Nanobody substitutions against ribosomal protein uS10

A tyrosine in a loop just beyond a helix was the landmark of this site on small ribosomal subunit protein uS10 from Mycoplasmopsis pulmonis. The binder was a 118-residue nanobody (VHH). Nothing here was measured in the laboratory: all structures and binding effects were computational predictions.

Target sequence: MKKEKLAMKFKSFDHKLVDDAVKKVLILASKEKIDYSGPIPLPTKREIFTILRSVHVNKKSREQFERRTYKRFIVFNNPGPKFVEILKRTEMPAGVEVEFKVK

Starting nanobody: QVQLVESGGGLVQAGGSLRLSCAASGSISSIYIMGWYRQAPGKERELVAAIFVDDGSTYYADSVKGRFTISRDNAKNTVYLQMNSLKPEDTAVYYCAARLKNRGRPYWGQGTQVTVSS

Predicted structure:
Amino acid sequence: MKKEKLAMKFKSFDHKLVDDAVKKVLILASKEKIDYSGPIPLPTKREIFTILRSVHVNKKSREQFERRTYKRFIVFNNPGPKFVEILKRTEMPAGVEVEFKVK
Amino acid sequence: QVQLVESGGGLVQAGGSLRLSCAASGSISSIYIMGWYRQAPGKERELVAAIFVDDGSTYYADSVKGRFTISRDNAKNTVYLQMNSLKPEDTAVYYCAARLKNRGRPYWGQGTQVTVSS
Repeated sequence: MKKEKLAMKFKSFDHKLVDDAVKKVLILASKEKIDYSGPIPLPTKREIFTILRSVHVNKKSREQFERRTYKRFIVFNNPGPKFVEILKRTEMPAGVEVEFKVK
Repeated sequence: QVQLVESGGGLVQAGGSLRLSCAASGSISSIYIMGWYRQAPGKERELVAAIFVDDGSTYYADSVKGRFTISRDNAKNTVYLQMNSLKPEDTAVYYCAARLKNRGRPYWGQGTQVTVSS
């Protein structure tokens, strides 16, 4: 039999938000008795931004800001159309980006 | 490679309390979720409560909120379900389940019967 897989990737600048979103989805999978693998933490993306603080008087004054993107990855085995619809209708916390890939 | 052994089931009067235990053994280091399901005769197995190993956060089905409490003893790799204010509707076989981060299917225990008499 063909085995279908649905991959779901979660991203957020806030690790608490991403982990909460993942747990919400895992409870849904448990309720619908869907097999899954994960959550797998993917490498955290770090972005460093440098801005000049005072350009007229002190040319060497600098500030650095860091942004981290936390990522989690889940694969659902044979999710079926009902579960896929449930996932699409599920409201994610603000600040969490979700991406689906069918395998 | 994970074995789950349930205990603590039995017969109890309505309004009574019962505590279920589920001991996990074997390859347990990657367990991420442990939980309790129940199945009444003629019904599908339903999720009752779950606990996440990493931070201890919990989930409860609406039908048991406020009456049941799930907890975990990390040192013994044992999860408990404290069932208070039991009702005849809670009568079912209760199953412990564990899910690993890297496996798709949960592991199940053998089940323990809980019977609540009126």

Residues were numbered sequentially along each chain, with no antibody numbering scheme. On the target, the helix presented Lys23, Leu26, Ile27, Ser30 and Lys31, and the loop ran from Lys33 through Tyr36 to Pro41. The nanobody's CDR2 met the helix, its CDR3 lay along the loop, and its CDR1 reached both. A script chose the substitutions, and each round was built on the running best and compared with it.

When G104K was introduced into the starting design, predicted binding was left essentially unchanged. Gly104 in CDR3 had made a backbone-to-backbone hydrogen bond with the target's Tyr36, and lysine kept it. The new side chain rested against the target's Asn77 but brought a positive charge close to its Lys5, and the two effects may have cancelled. Glycine stayed.

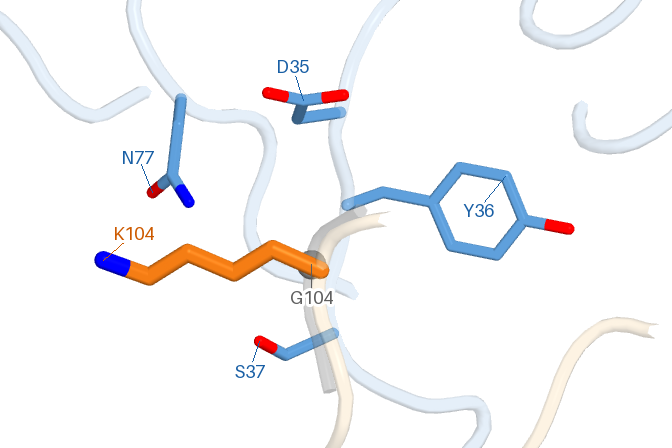
G104K beside target Asp35, Tyr36, Ser37 and Asn77, with the old side chain in gray, the new one in orange and the target's residues in blue. Dashes in these pictures mark polar contacts in a single prediction; a bond that most other predictions lack is treated as absent in the text.

Round 2 tested Y32H, and computed affinity improved. Tyr32 in CDR1 had lain against the target's Leu26 and Pro39. Histidine gave up Leu26 but kept Pro39, packed against Tyr36, and hydrogen-bonded to both Tyr36 and the backbone of Gly38. A smaller ring with two polar nitrogens seemed better matched to the loop's polar groups. This variant became the running best.

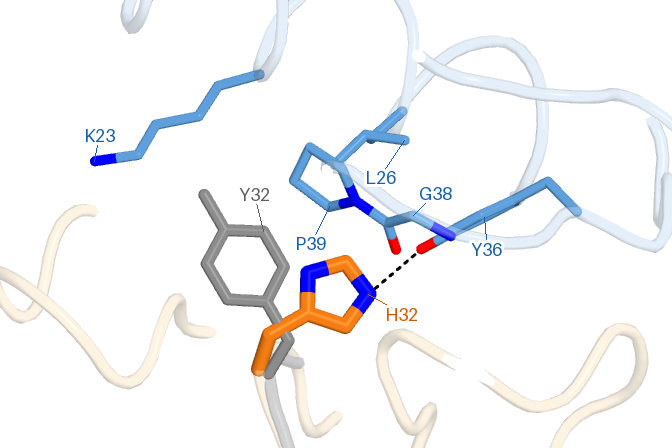
Y32H with target Leu26, Tyr36, Gly38 and Pro39.

Relative to the running best, R99N+G104N made the nanobody a far poorer binder in the prediction. Arg99 in CDR3 had hydrogen-bonded to the target's Ile34 backbone and lain against Tyr36, while Gly104 paired with the Tyr36 backbone. The variant could not be placed on the target with confidence. Asparagine plausibly lacked arginine's reach, but this round could not separate the two substitutions, and both were dropped.

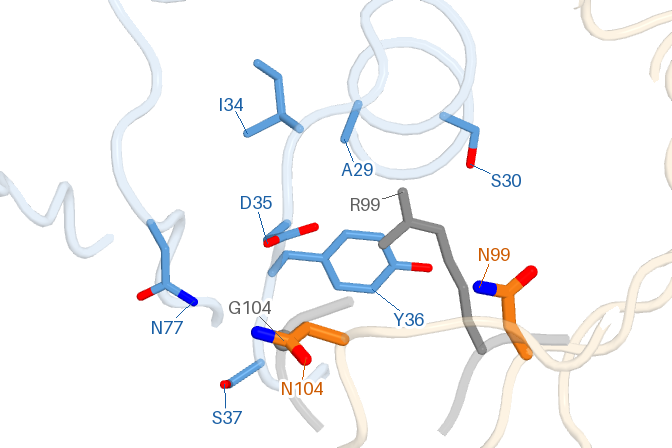
R99N+G104N near target Ser30, Ile34, Asp35 and Tyr36.

For predicted binding, K101R+G104A was beneficial. In CDR3, Arg101 kept the backbone pairing and packing that lysine had with the target's Gly38, and added a hydrogen bond to the backbone of Pro39. Ala104 preserved the backbone bond to Tyr36, and its methyl group may have made CDR3 less flexible. Either could have supplied the gain, and both were carried forward.

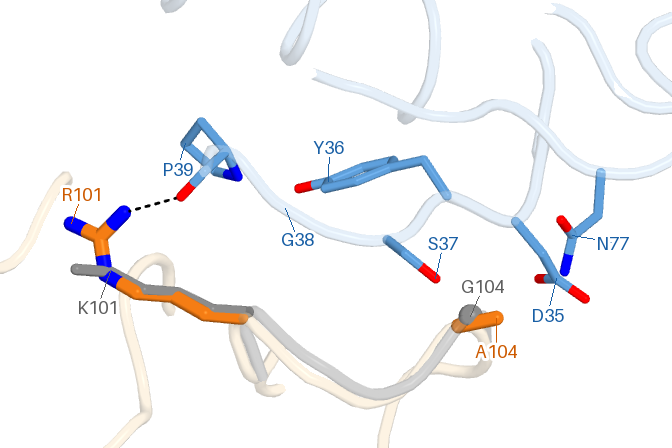
K101R+G104A along target Tyr36, Ser37, Gly38 and Pro39.

The A104L+R105Y variant was assessed next, and its modelled binding was much weaker than that of the running best. Leu104 touched the target's Asp35, Tyr36 and Asn77, and Tyr105 packed against Asp35, which Arg105 had by then only grazed. However, the backbone bond from position 104 to Tyr36 disappeared, as did a hydrogen bond from framework Tyr37 to the target's Ser30 backbone. The bulkier pair may have pushed CDR3 out of alignment, and it was discarded.

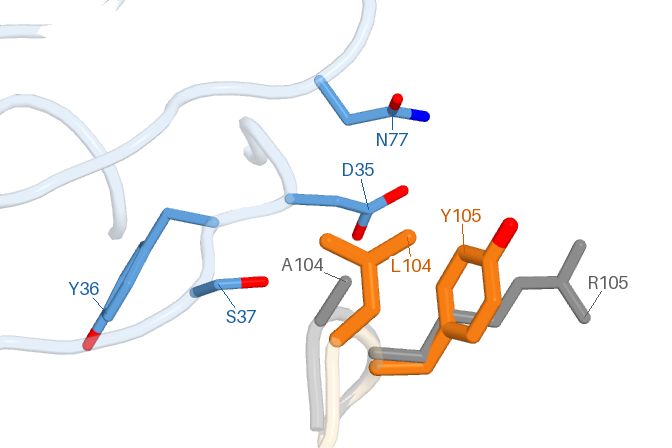
A104L+R105Y beside target Asp35, Tyr36 and Asn77.

When R99L was introduced on its own, predicted binding was greatly weakened. Arg99 had been hydrogen-bonding to the target's Ile34 backbone and to Tyr36, besides packing against that tyrosine. No reliable complex emerged with leucine, which can pack but has no side-chain hydrogen-bond donor. The loss of those polar links was a likely cause, and arginine stayed.

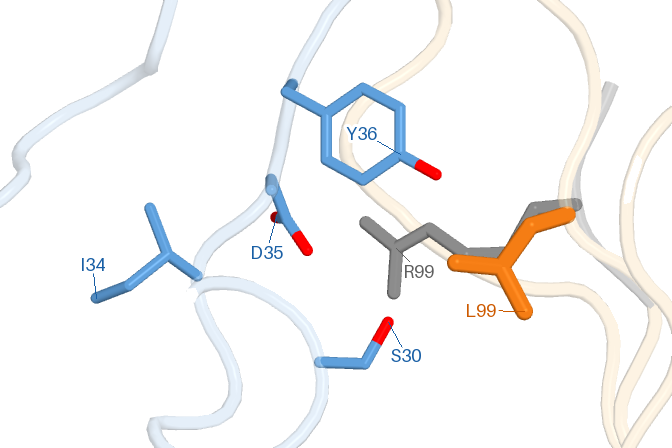
R99L, laid onto the earlier design's pose, with target Ser30, Ile34, Asp35 and Tyr36.

Round 7 tested Y59I, and computed affinity worsened sharply. Tyr59 in CDR2 had spanned Ile27 and Lys31 on the target helix, whereas isoleucine reached only Ile27. The nanobody's Asp54 also lost its salt bridge to Lys23, although Ala104 gained packing against Tyr36. A short, branched side chain apparently could not cover two helical turns as the ring had. Tyrosine was retained.

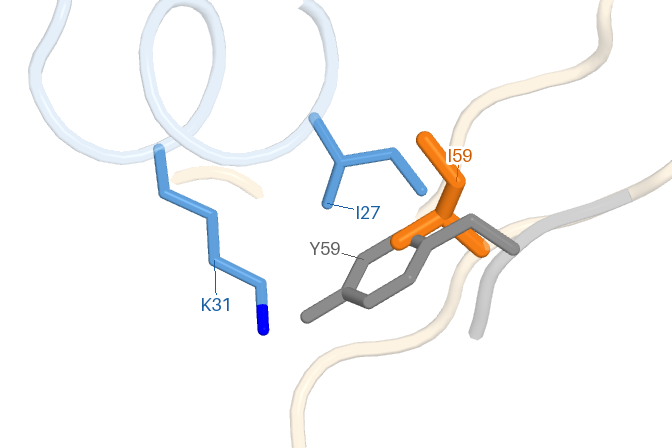
Y59I facing target Ile27 and Lys31.

Relative to the running best, H32L+S57F gave a poorer predicted binder. Leu32 still touched the target's Pro39 but lost histidine's hydrogen bond and packing with Tyr36. In CDR2, Phe57 leaned on the target's Lys23, which serine had hardly reached, and elsewhere Arg105 regained a salt bridge it had made with Asp35 at the start. The lost Tyr36 contacts were the more obvious suspect, though neither substitution was isolated. Neither was kept.

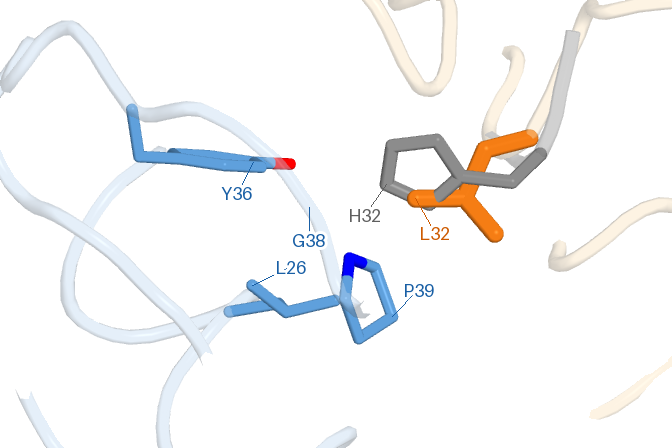
H32L with target Leu26, Tyr36, Gly38 and Pro39.

For modelled binding, Y59L+R103P was very harmful. Tyr59 had covered the target's Ile27 and Lys31, while Arg103 in CDR3 had only brushed Tyr36. The variant's position on the target was too uncertain to read new contacts. Losing the ring had already been costly with Y59I, but proline could also have distorted the CDR3 backbone. The pair was set aside.

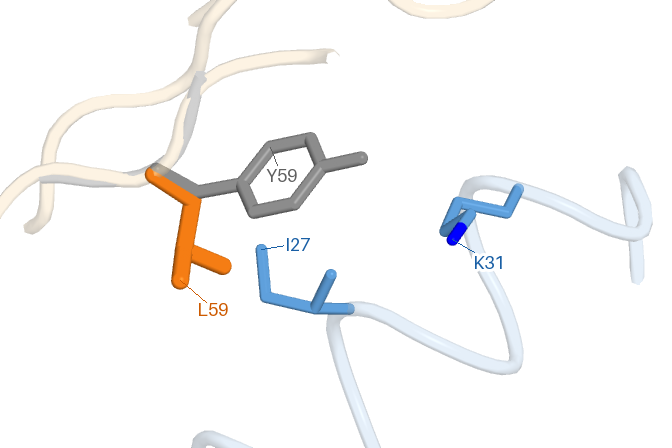
Y59L, laid onto the earlier design's pose, beside target Ile27 and Lys31.

The F52A variant followed, with predicted binding far below that of the running best. Phe52 in CDR2 had sat against Lys23, Leu26 and Ile27, a largely nonpolar patch of the target helix. With alanine, the model found no convincing arrangement of the two proteins. A methyl group presumably left too much of that patch uncovered, and phenylalanine stayed.

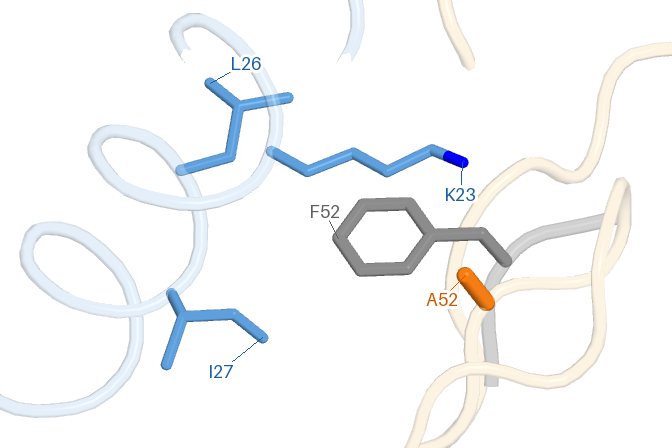
F52A opposite target Lys23, Leu26 and Ile27.

When D54E was introduced, computed binding remained about the same. Asp54 in CDR2 had formed a salt bridge with the target's Lys23, while the longer glutamate made no consistent contact with the target. That bridge therefore appeared dispensable, perhaps because the neighbouring Asp55 also paired with Lys23. The running best kept aspartate.

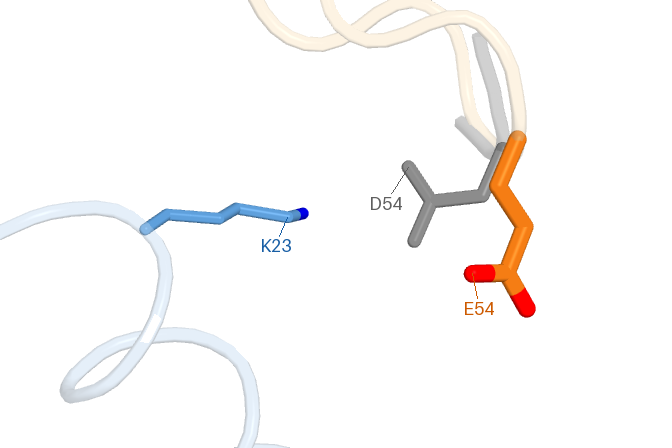
D54E near target Lys23.

Round 12 tested I33L, and predicted affinity improved. Ile33 in CDR1 had packed against the target's Leu26, whereas leucine made only glancing contact with Ser30 and Tyr36. These contacts did not explain the gain. Moving the branch point away from the backbone may have helped neighbouring residues settle, but that was conjecture. Leu33 joined the running best.

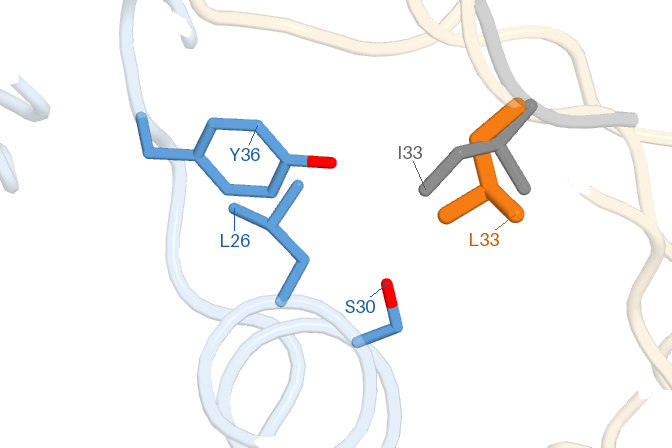
I33L among target Leu26, Ser30 and Tyr36.

Relative to the running best, the reversion R101K gave an equivalent binder in the model. Lysine kept the backbone pairing and packing with the target's Gly38, and traded arginine's hydrogen bond to the Pro39 backbone for packing against that proline. Either long, basic side chain seemed to serve. This hinted that G104A had mattered in round 4, although the background now included Leu33. Arg101 remained.

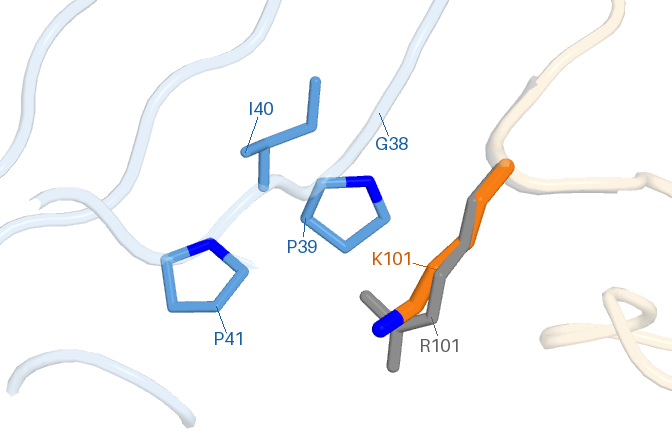
R101K beside target Gly38, Pro39, Ile40 and Pro41.

For predicted binding, S57Y was inconsequential. Tyrosine packed against the target's Lys23, where serine had made minimal contact, but covering more of a flexible lysine evidently added little. Since a similar ring was tolerated here, H32L looked the likelier cause of the decline in round 8. Serine stayed.

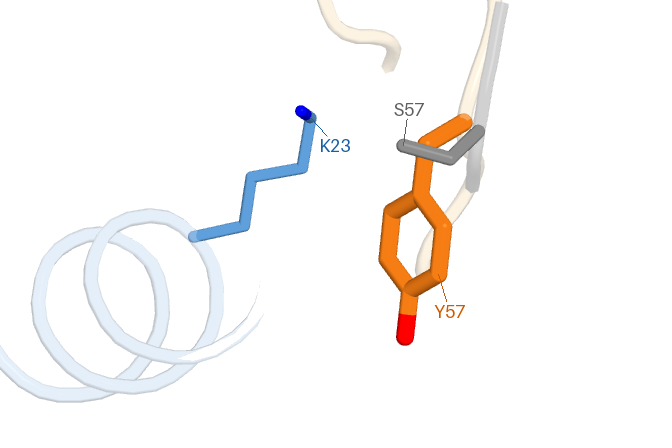
S57Y next to target Lys23.

The R99V variant was assessed, and its computed binding was much weaker than that of the running best. Arg99 now hydrogen-bonded to the target's Ser30 and the Ile34 backbone while lying against Tyr36, tying the helix to the loop. Valine yielded no trustworthy binding geometry, probably because it was too short and nonpolar to make that link. It was not kept.

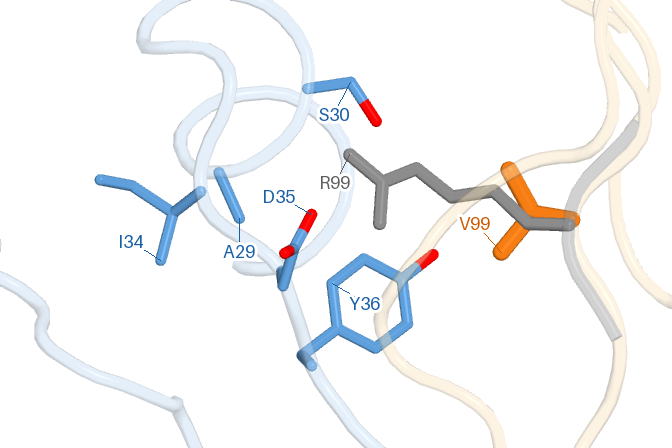
R99V, laid onto the earlier design's pose, with target Ser30, Ile34 and Tyr36.

When the reversion H32Y was introduced, predicted binding was weakened. Tyrosine returned to the target's Leu26 and Pro39, giving up histidine's hydrogen bond and packing with Tyr36. This agreed with round 2 and suggested that engaging Tyr36 was worth more than touching Leu26. Histidine was retained.

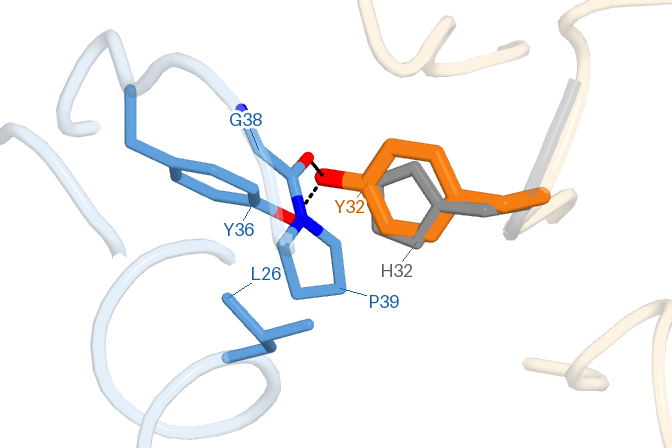
H32Y with target Leu26, Tyr36, Gly38 and Pro39.

Round 17 tested H32R, and modelled affinity worsened greatly. Arg32 kept only the packing against the target's Pro39, losing Tyr36. The nanobody's Arg101 also lost its backbone pairing and packing with Gly38 and its hydrogen bond to Pro39. A second long, positive side chain at this part of the loop may have crowded or repelled it, so hydrogen-bonding ability alone seemed insufficient at position 32. Histidine stayed.

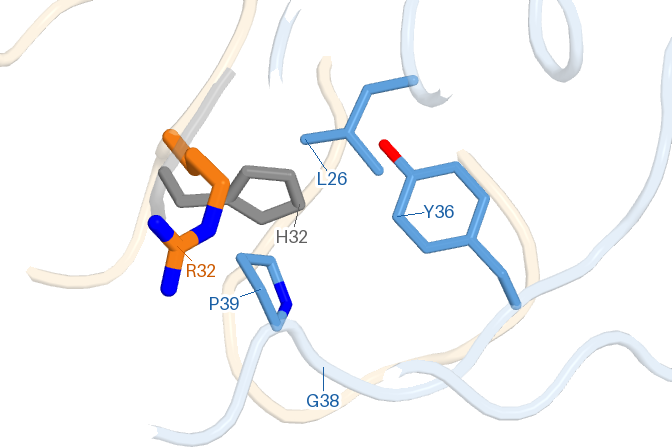
H32R near target Tyr36, Gly38 and Pro39.

Relative to the running best, F52L+R99K made a far poorer predicted binder. It replaced both the ring on the target's Lys23, Leu26 and Ile27 and the arginine linking Ser30, Ile34 and Tyr36, and the complex could not be modelled with confidence. Leucine offered less surface, and lysine kept the charge without arginine's flat, multiply bonding guanidinium group. Either change might have been responsible, and both were dropped.

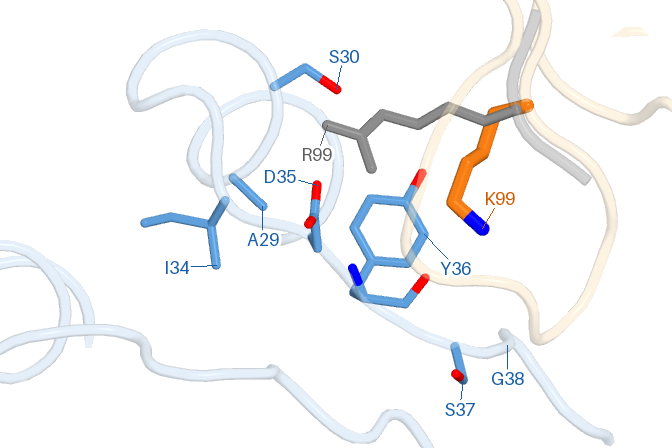
R99K, laid onto the earlier design's pose, with target Ser30, Ile34, Asp35 and Tyr36.

The best design overall was the one from round 12, carrying Y32H+I33L+K101R+G104A. Its interface was modelled with confidence, and its predicted binding was far better than that of the starting nanobody.

Final nanobody: QVQLVESGGGLVQAGGSLRLSCAASGSISSIHLMGWYRQAPGKERELVAAIFVDDGSTYYADSVKGRFTISRDNAKNTVYLQMNSLKPEDTAVYYCAARLRNRARPYWGQGTQVTVSS

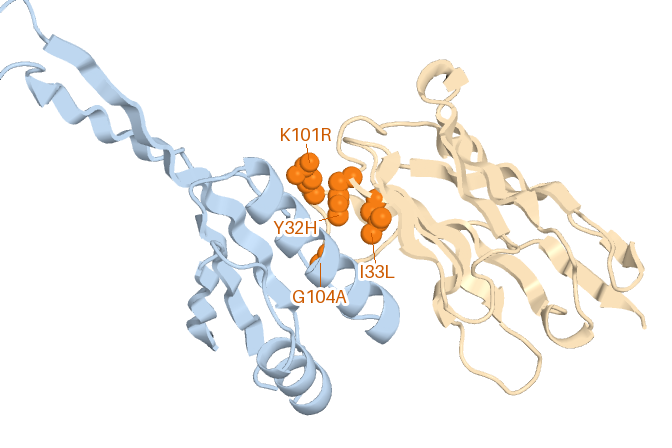
The whole final complex, with the target in pale blue, the nanobody in pale orange and the side chains that differ from the start as orange spheres.

Against the target's loop, the predictions favored a binder that surrounded Tyr36 with well-placed polar contacts. That meant a compact, hydrogen-bonding ring at position 32, where histidine did best, and arginine at 99 to link Ser30, Ile34 and Tyr36. They also favored keeping the CDR3 backbone paired with Gly38 and Tyr36, with arginine or lysine at 101 and a residue at 104 that preserved the pairing, as alanine did. Leucine was preferred to isoleucine at 33, for reasons the contacts left open.

Against the helix, the predictions favored aromatic rings: Phe52 over Lys23, Leu26 and Ile27, and Tyr59 across Ile27 and Lys31. The nanobody's Asp55 bridged to Lys23, its framework Glu44 and Arg45 held Lys33, and its Tyr37 and Leu47 met the end of the helix, though none of these was varied. Positions 54 and 57 tolerated change without benefit. The changes to avoid, by these predictions, were replacing Arg99, shrinking the rings at 52 or 59, putting tyrosine, arginine or probably leucine at 32, and adding bulk at 104 and 105 together at the expense of a backbone hydrogen bond.